Designing a nanobody against an Acinetobacter Sel1 repeat protein

The target is a Sel1 repeat protein from Acinetobacter, possibly a single domain of it. The site is mostly helical and combines hydrophobic side chains with charged ones, notably arginines.

Target sequence: MLVHILNRFLGSSNSDRFKADSEASYERSRANDFEQRAAQHLHDSHSSHFEDHETRNAMWYYLRAALRGDQEAQYKMGLSYLNGQLGLDRNYSQAEKWLAQAAHQGHLQAKEELNKAYNNLAFS

Starting nanobody: QVQLQESGGGLVQAGGSLRLSCKASGIIFSEALFTWYRQAPGKERELVALIYDEDTALTVDSVKGRFTISRDNVQNTVYLEMNNLKPEDTAVYYCNADDLETSVEYWGQGTQVTVSS

Modelled complex:
Amino acid sequence: MLVHILNRFLGSSNSDRFKADSEASYERSRANDFEQRAAQHLHDSHSSHFEDHETRNAMWYYLRAALRGDQEAQYKMGLSYLNGQLGLDRNYSQAEKWLAQAAHQGHLQAKEELNKAYNNLAFS
Amino acid sequence: QVQLQESGGGLVQAGGSLRLSCKASGIIFSEALFTWYRQAPGKERELVALIYDEDTALTVDSVKGRFTISRDNVQNTVYLEMNNLKPEDTAVYYCNADDLETSVEYWGQGTQVTVSS
Repeated sequence: MLVHILNRFLGSSNSDRFKADSEASYERSRANDFEQRAAQHLHDSHSSHFEDHETRNAMWYYLRAALRGDQEAQYKMGLSYLNGQLGLDRNYSQAEKWLAQAAHQGHLQAKEELNKAYNNLAFS
Repeated sequence: QVQLQESGGGLVQAGGSLRLSCKASGIIFSEALFTWYRQAPGKERELVALIYDEDTALTVDSVKGRFTISRDNVQNTVYLEMNNLKPEDTAVYYCNADDLETSVEYWGQGTQVTVSS
């Protein structure tokens, strides 16, 4: 009985965190690939459909990585809500939420964006 | 075990409304990302809406302004409120839950929505 409890505790604490970090890294890489393809299609004048698929896929993968705790993806989501990117409508409440999470993990650019936004009262 | 049970589908006239429900059990409801997908005959399954919490909810452009996703943490249920339904909304609607700690996805059995003109 004690061994069963310990195995569950040890397995969930290390194994789950490592898998979550690995999955977030993969998702951020996929999001970046889709975002690069969306940017390429804008320059190639095949723009009518790229926003429906590639931008949406980039947003979807960045959001999943951010929800797993990836600070770079959290920063990206925060900027995207702040500036209306990745097909998102501008949303200062969401931008603050994501930037604050990234900043809490030590993300320097997220801290800078929060300081600028608070000085300009963008999050009120 | 994790179970997702969709309900609320059916036949409705164009312009009508339906409310789909996805009741989840066996999962930590507050820690899962929930997504509604739909699949029309002969077409690929497509994302419709997702929700993580009350502040993190998105719908795709084709249903924006007509569909609303929400969650009830007391009832462990995710809802898709569908208004101003069109024949092109006809599909089987699937609830998906992603346990973000384990990266395991779970699927419901689907519920049919049929919109007649």

All structures and outcomes here are computed predictions, untested by experiment. Residues are numbered sequentially along each chain, not by an antibody scheme. Each step edits the baseline, the best binder so far.

What happens with L33N in CDR1, where the leucine rests against target Arg64 and Leu67? The edit is predicted to weaken binding, and no reliable pose emerges. A polar amide probably substitutes poorly for leucine against a hydrophobic side chain and the carbon stem of an arginine.

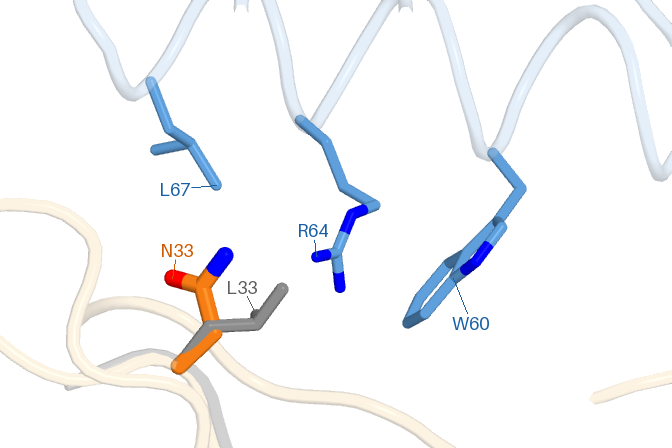
L33N overlaid on the earlier pose, with the old side chain gray, the new one orange, and target Trp60, Arg64 and Leu67 blue. Throughout, dashed lines are the polar contacts of just the one model drawn; only those that persist from model to model count as bonds in the text.

How do L50N, Y52A and D55N fare together in CDR2? Binder Leu50 lies against target Trp60 and Leu63, Tyr52 meets target Leu67, and Asp55 has a backbone hydrogen bond with target Gln94. The variant is a poorer predicted binder and cannot be placed with confidence. Lost hydrophobic packing is a plausible cause, though no single edit can be blamed.

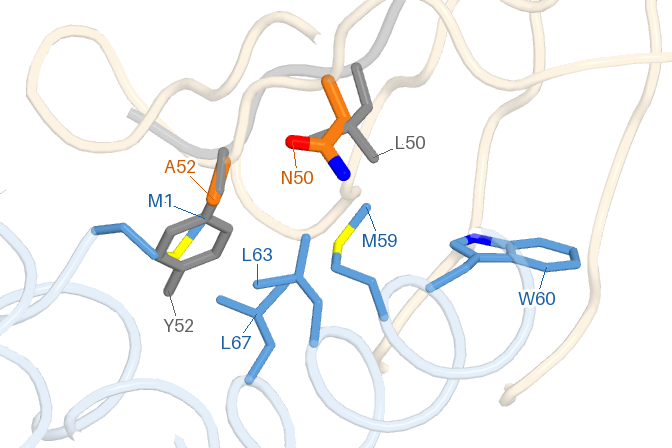
L50N and Y52A beside target Trp60, Leu63 and Leu67.

What does L33Y do to the binder's contact with target Arg64 and Leu67? It is computed to be unfavorable, with an uncertain pose. Since asparagine also loses here, the position seems to prefer a nonpolar side chain of moderate size.

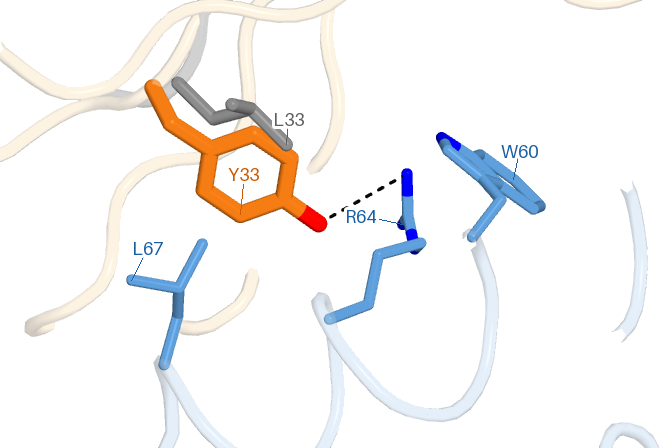
L33Y with target Trp60, Arg64 and Leu67.

What follows from E101P in CDR3, where the glutamate sits near the similarly charged target Asp16? This edit is predicted to strengthen binding and enters the baseline. The proline grazes target Asp16 and Ala20, while binder Thr102 loses its backbone hydrogen bond with target Lys19. Reduced repulsion, a stiffer loop, or both may outweigh that loss.

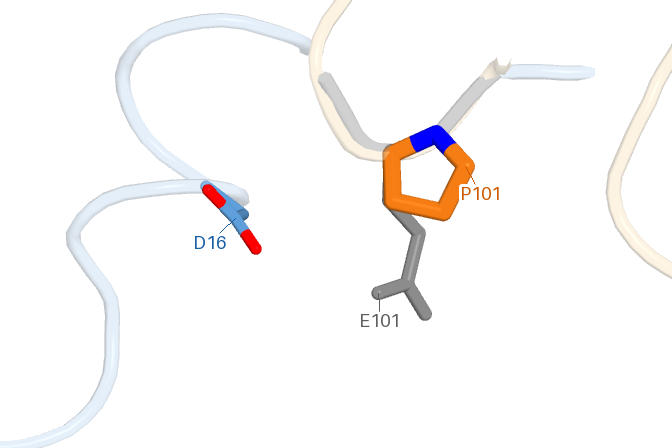
E101P near target Asp16.

How does D53E fare in CDR2, where the aspartate only brushes target Lys97? It is inferior by the score. The longer glutamate keeps the charge and makes faint contact with target His4 instead. Such marginal contacts do not explain the result.

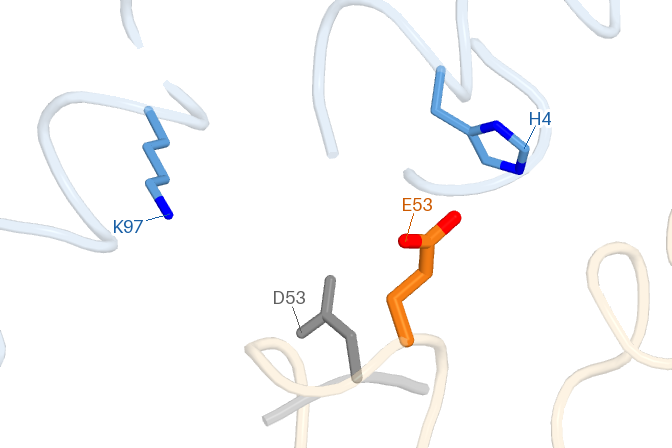
D53E with target His4 and Lys97.

What is the effect of Y52E, which replaces the ring lying on target Leu67? Binding is predicted to weaken greatly, and no dependable pose is found. A carboxylate is probably costly to bury against leucine and cannot replace the ring's packing.

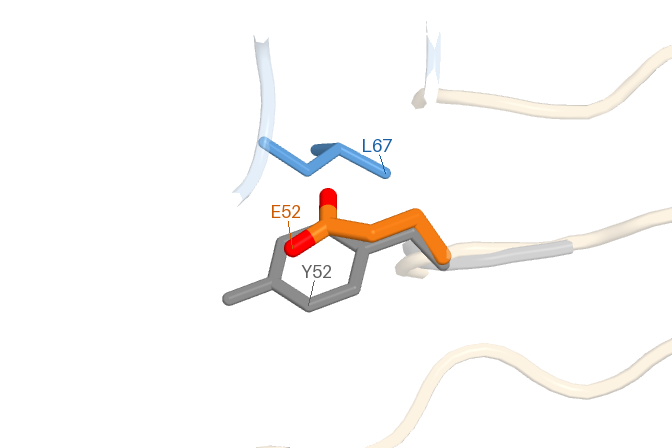
Y52E overlaid on the earlier pose, beside target Leu67.

What about E31R, a charge reversal at a CDR1 position with no lasting target contact? The variant is a better predicted binder and becomes the baseline. The arginine lightly touches target Arg8, Gly11 and Ser12, too little to account clearly for the gain.

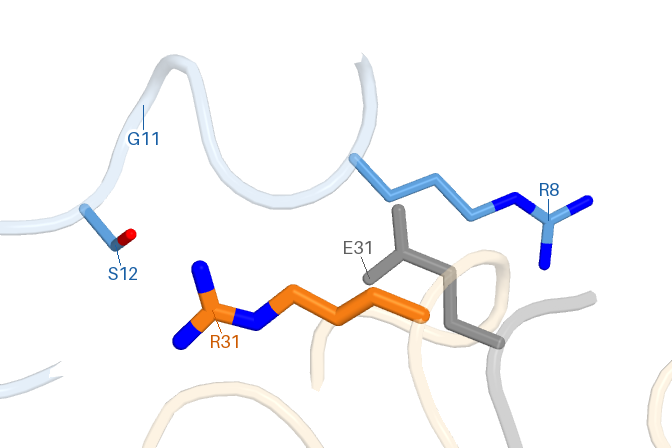
E31R with target Arg8, Gly11 and Ser12.

How does CDR3 respond to L100W, where the leucine has both packing and a backbone hydrogen bond with target Arg68? The edit is computed to be strongly unfavorable, leaving the pose in doubt. The bulky indole may not fit without displacing the loop.

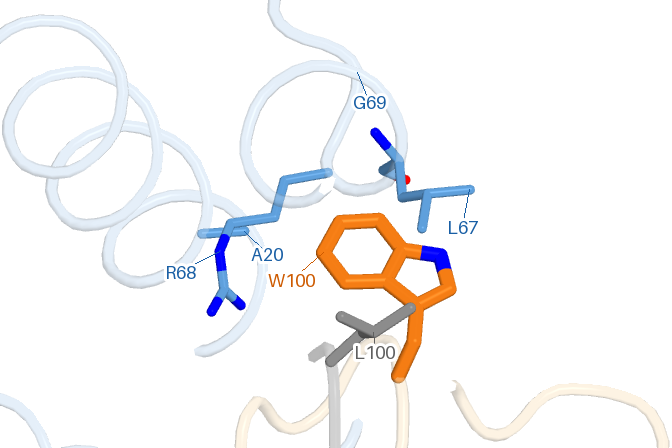
L100W among target Ala20, Leu67 and Arg68.

What happens with S103G, where the serine lies against target Glu23 and hydrogen bonds to target Arg68? This step is predicted to weaken binding. Glycine keeps only glancing contact with target Arg8 and Arg68. Removing the side chain likely costs useful interactions and may loosen CDR3.

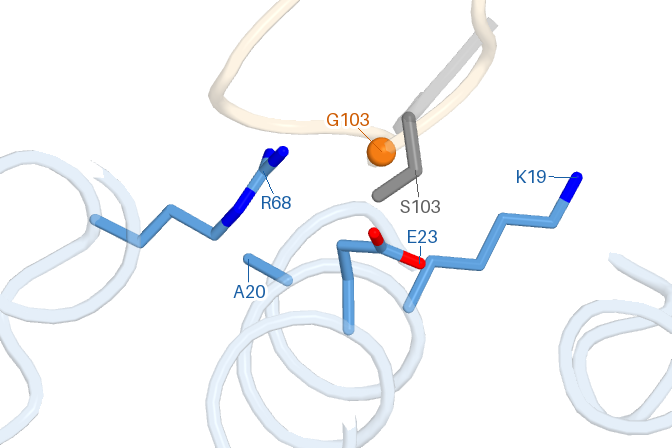
S103G with target Lys19, Ala20, Glu23 and Arg68.

What does P101Q do, given that the proline rests on target Phe9 in the current baseline? It gives a poorer predicted binder. Glutamine skims target Asp16, Arg17 and Ala20, while binder Asp53 gains a salt bridge to target Lys97 and binder Leu100 gains packing on target Leu67. Proline outperforms both a charged and a neutral side chain, suggesting that its rigidity or packing matters beyond charge removal.

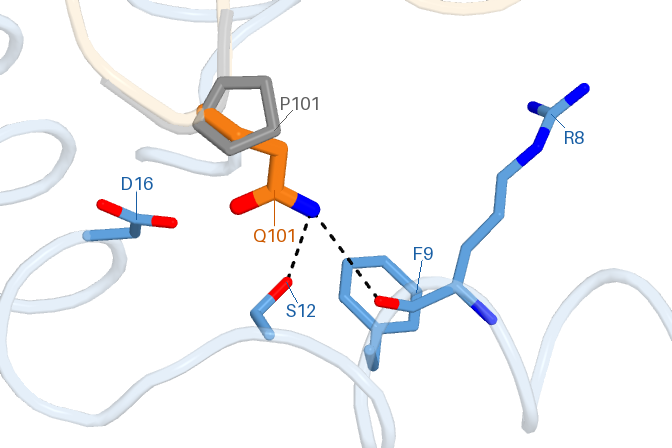
P101Q with target Arg8, Phe9, Ser12 and Asp16.

How does S30A fare in CDR1, where the serine just reaches target Arg8? Predicted binding is essentially unchanged, so the baseline keeps serine. Alanine makes no persistent contact, and the hydroxyl probably contributes little.

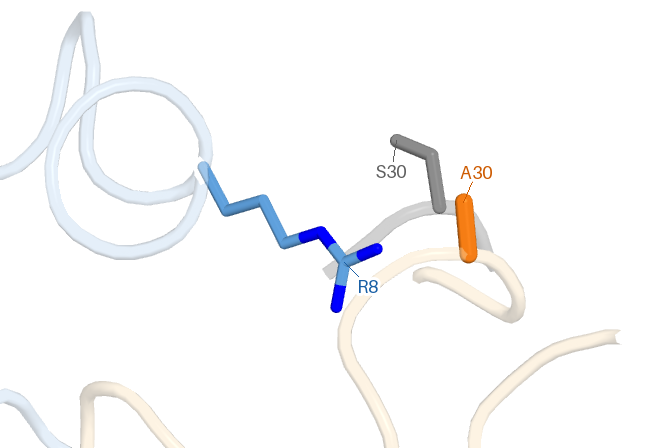
S30A near target Arg8.

What comes of combining I28T, A32S and S103V? Binder Ile28 and Ala32 have no regular target partners, whereas Ser103 meets target Glu23 and hydrogen bonds to target Arg68. The combination is superior by the score, and all three edits carry forward. The new CDR1 residues still make no steady contact, but valine nestles against target Lys19, Ala20, Glu23 and Arg68. Its branched side chain may suit the nonpolar parts of these residues, although this step does not isolate its contribution.

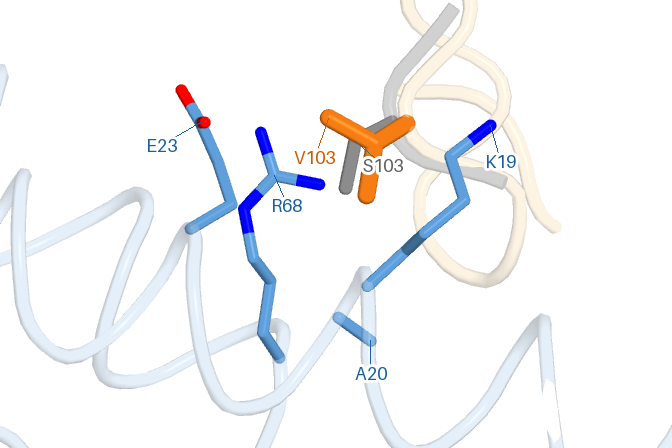
S103V with target Lys19, Ala20, Glu23 and Arg68.

What about T56I, A57P and V103A together? Binder Thr56 hydrogen bonds to target Lys97, Ala57 has no stable contact, and Val103 fills the patch just described. The variant is about level by the score, and the baseline stays. Isoleucine lies against target Gln94, proline finds no partner, and alanine retains packing only with target Glu23. Binder Tyr52 gains contact with target Leu63 and hydrogen bonds to target Tyr81 and Gln94, while binder Asp55 loses its backbone bond to that glutamine. Gains and losses may cancel.

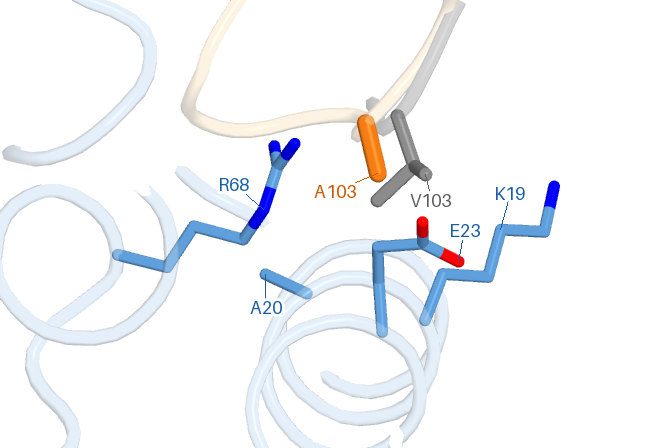
V103A with target Lys19, Ala20, Glu23 and Arg68.

What does D98L do in CDR3, where the aspartate forms salt bridges with target Arg64 and Arg68 but also sits near the negative target Glu27? The result is a far poorer predicted binder with no trustworthy pose. Pairing with the arginines apparently matters much more than relieving the nearby repulsion.

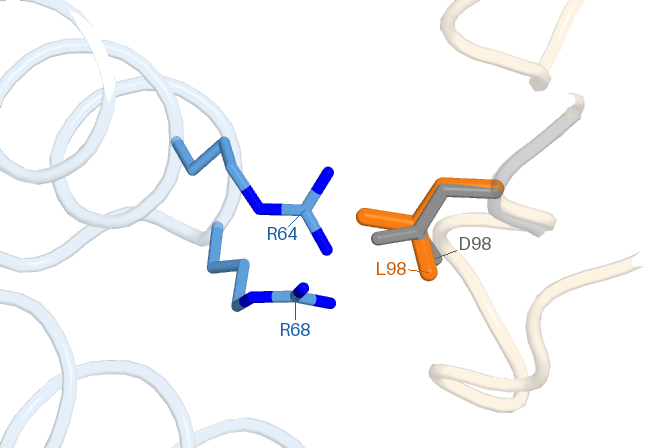
D98L overlaid on the earlier pose, with target Arg64 and Arg68.

How do Y52F and T56I fare, where the tyrosine rests on target Leu67 and the threonine hydrogen bonds to target Lys97? Together they are predicted to strengthen binding, and both join the baseline. Phenylalanine contacts target Arg8 as well as Leu67, isoleucine settles against target Leu63 and Trp98, and binder Asp53 gains a salt bridge to target Arg8. Broader hydrophobic contact is a likely reason, but neither edit is tested alone.

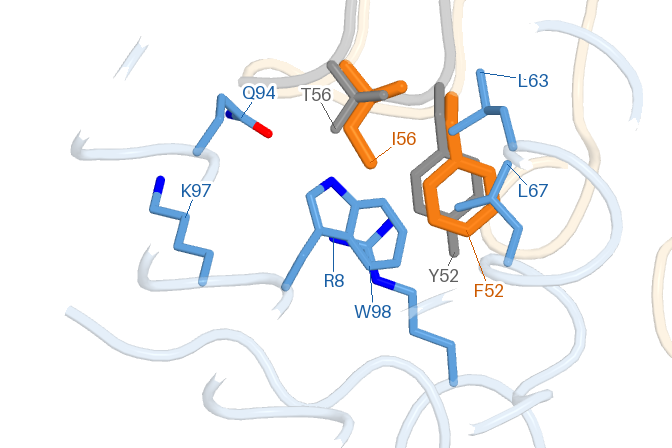
Y52F and T56I with target Arg8, Leu63, Leu67, Lys97 and Trp98.

What happens when F52Y is paired with D99P? Binder Phe52 touches target Arg8 and Leu67, while binder Asp99 has no consistent target contact. The pair is far inferior by the score. The restored tyrosine packs only against target Leu67. The binder loses the Asp53 salt bridge to target Arg8, the Leu100 backbone bond to target Arg68 and the Pro101 contact with target Phe9, although its Thr102 gains a backbone bond to that same Arg68. Both loops change, so either edit could be responsible.

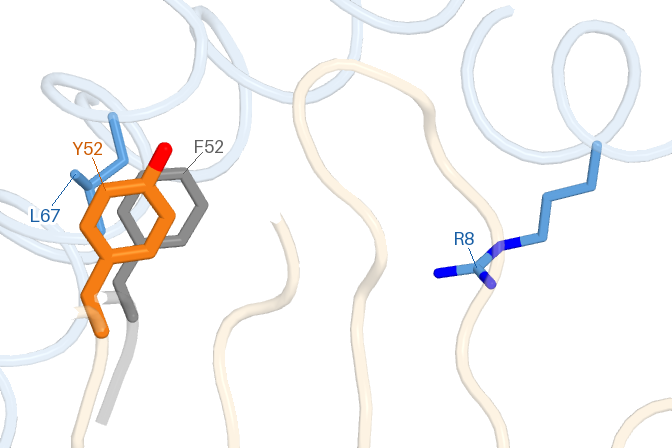
F52Y with target Arg8 and Leu67.

What does D99P do alone, at this CDR3 position without a steady target partner? It is computed to be strongly unfavorable. The proline makes no lasting contact either, yet the pose shifts. Binder Asp53 loses its salt bridge to target Arg8, and binder Asp55 and Leu100 lose their backbone bonds to target Gln94 and Arg68, respectively. Binder Pro101 bonds to that arginine instead. D99P is therefore sufficient for a large loss, probably because proline restricts the backbone and distorts the loop.

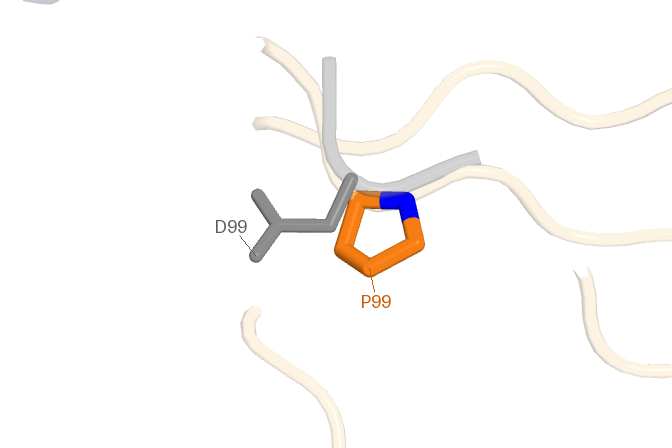
D99P, with no target residue near enough to draw.

The best design carries I28T, E31R, A32S, Y52F, T56I, E101P and S103V. It is a far better predicted binder than the start, and its interface is modelled with moderate confidence.

Final nanobody: QVQLQESGGGLVQAGGSLRLSCKASGITFSRSLFTWYRQAPGKERELVALIFDEDIALTVDSVKGRFTISRDNVQNTVYLEMNNLKPEDTAVYYCNADDLPTVVEYWGQGTQVTVSS

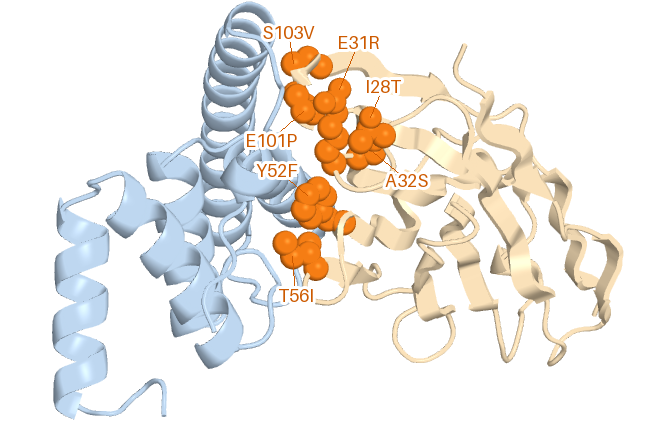
The final complex, with the target pale blue, the binder pale orange, and side chains that differ from the start as orange spheres.

Against this target, the predictions favor a hydrophobic center bordered by complementary charges. Binder Leu33, Leu50, Phe52 and Ile56 cover the surface around target Leu63 and Leu67, with a mid-sized aliphatic side chain preferred at 33 and an aromatic ring at 52. Binder Leu47, Leu58 and Val60 extend the packing, though they are never varied. An acidic residue at binder position 98 pairs with target Arg64 and Arg68, and binder Asp53, Asp55, Lys64 and Glu105 supply further modelled salt bridges.

In CDR3, the predictions favor leucine at 100, proline at 101 and a compact side chain such as valine at 103. In CDR1 they prefer arginine to glutamate at 31, for unclear reasons. They argue against putting asparagine or glutamate in the hydrophobic center, bulky aromatics at binder positions 33 or 100, lengthening Asp53, removing the charge at 98, glycine at 103, and proline at 99, where even a residue without target contacts can change how the nanobody sits.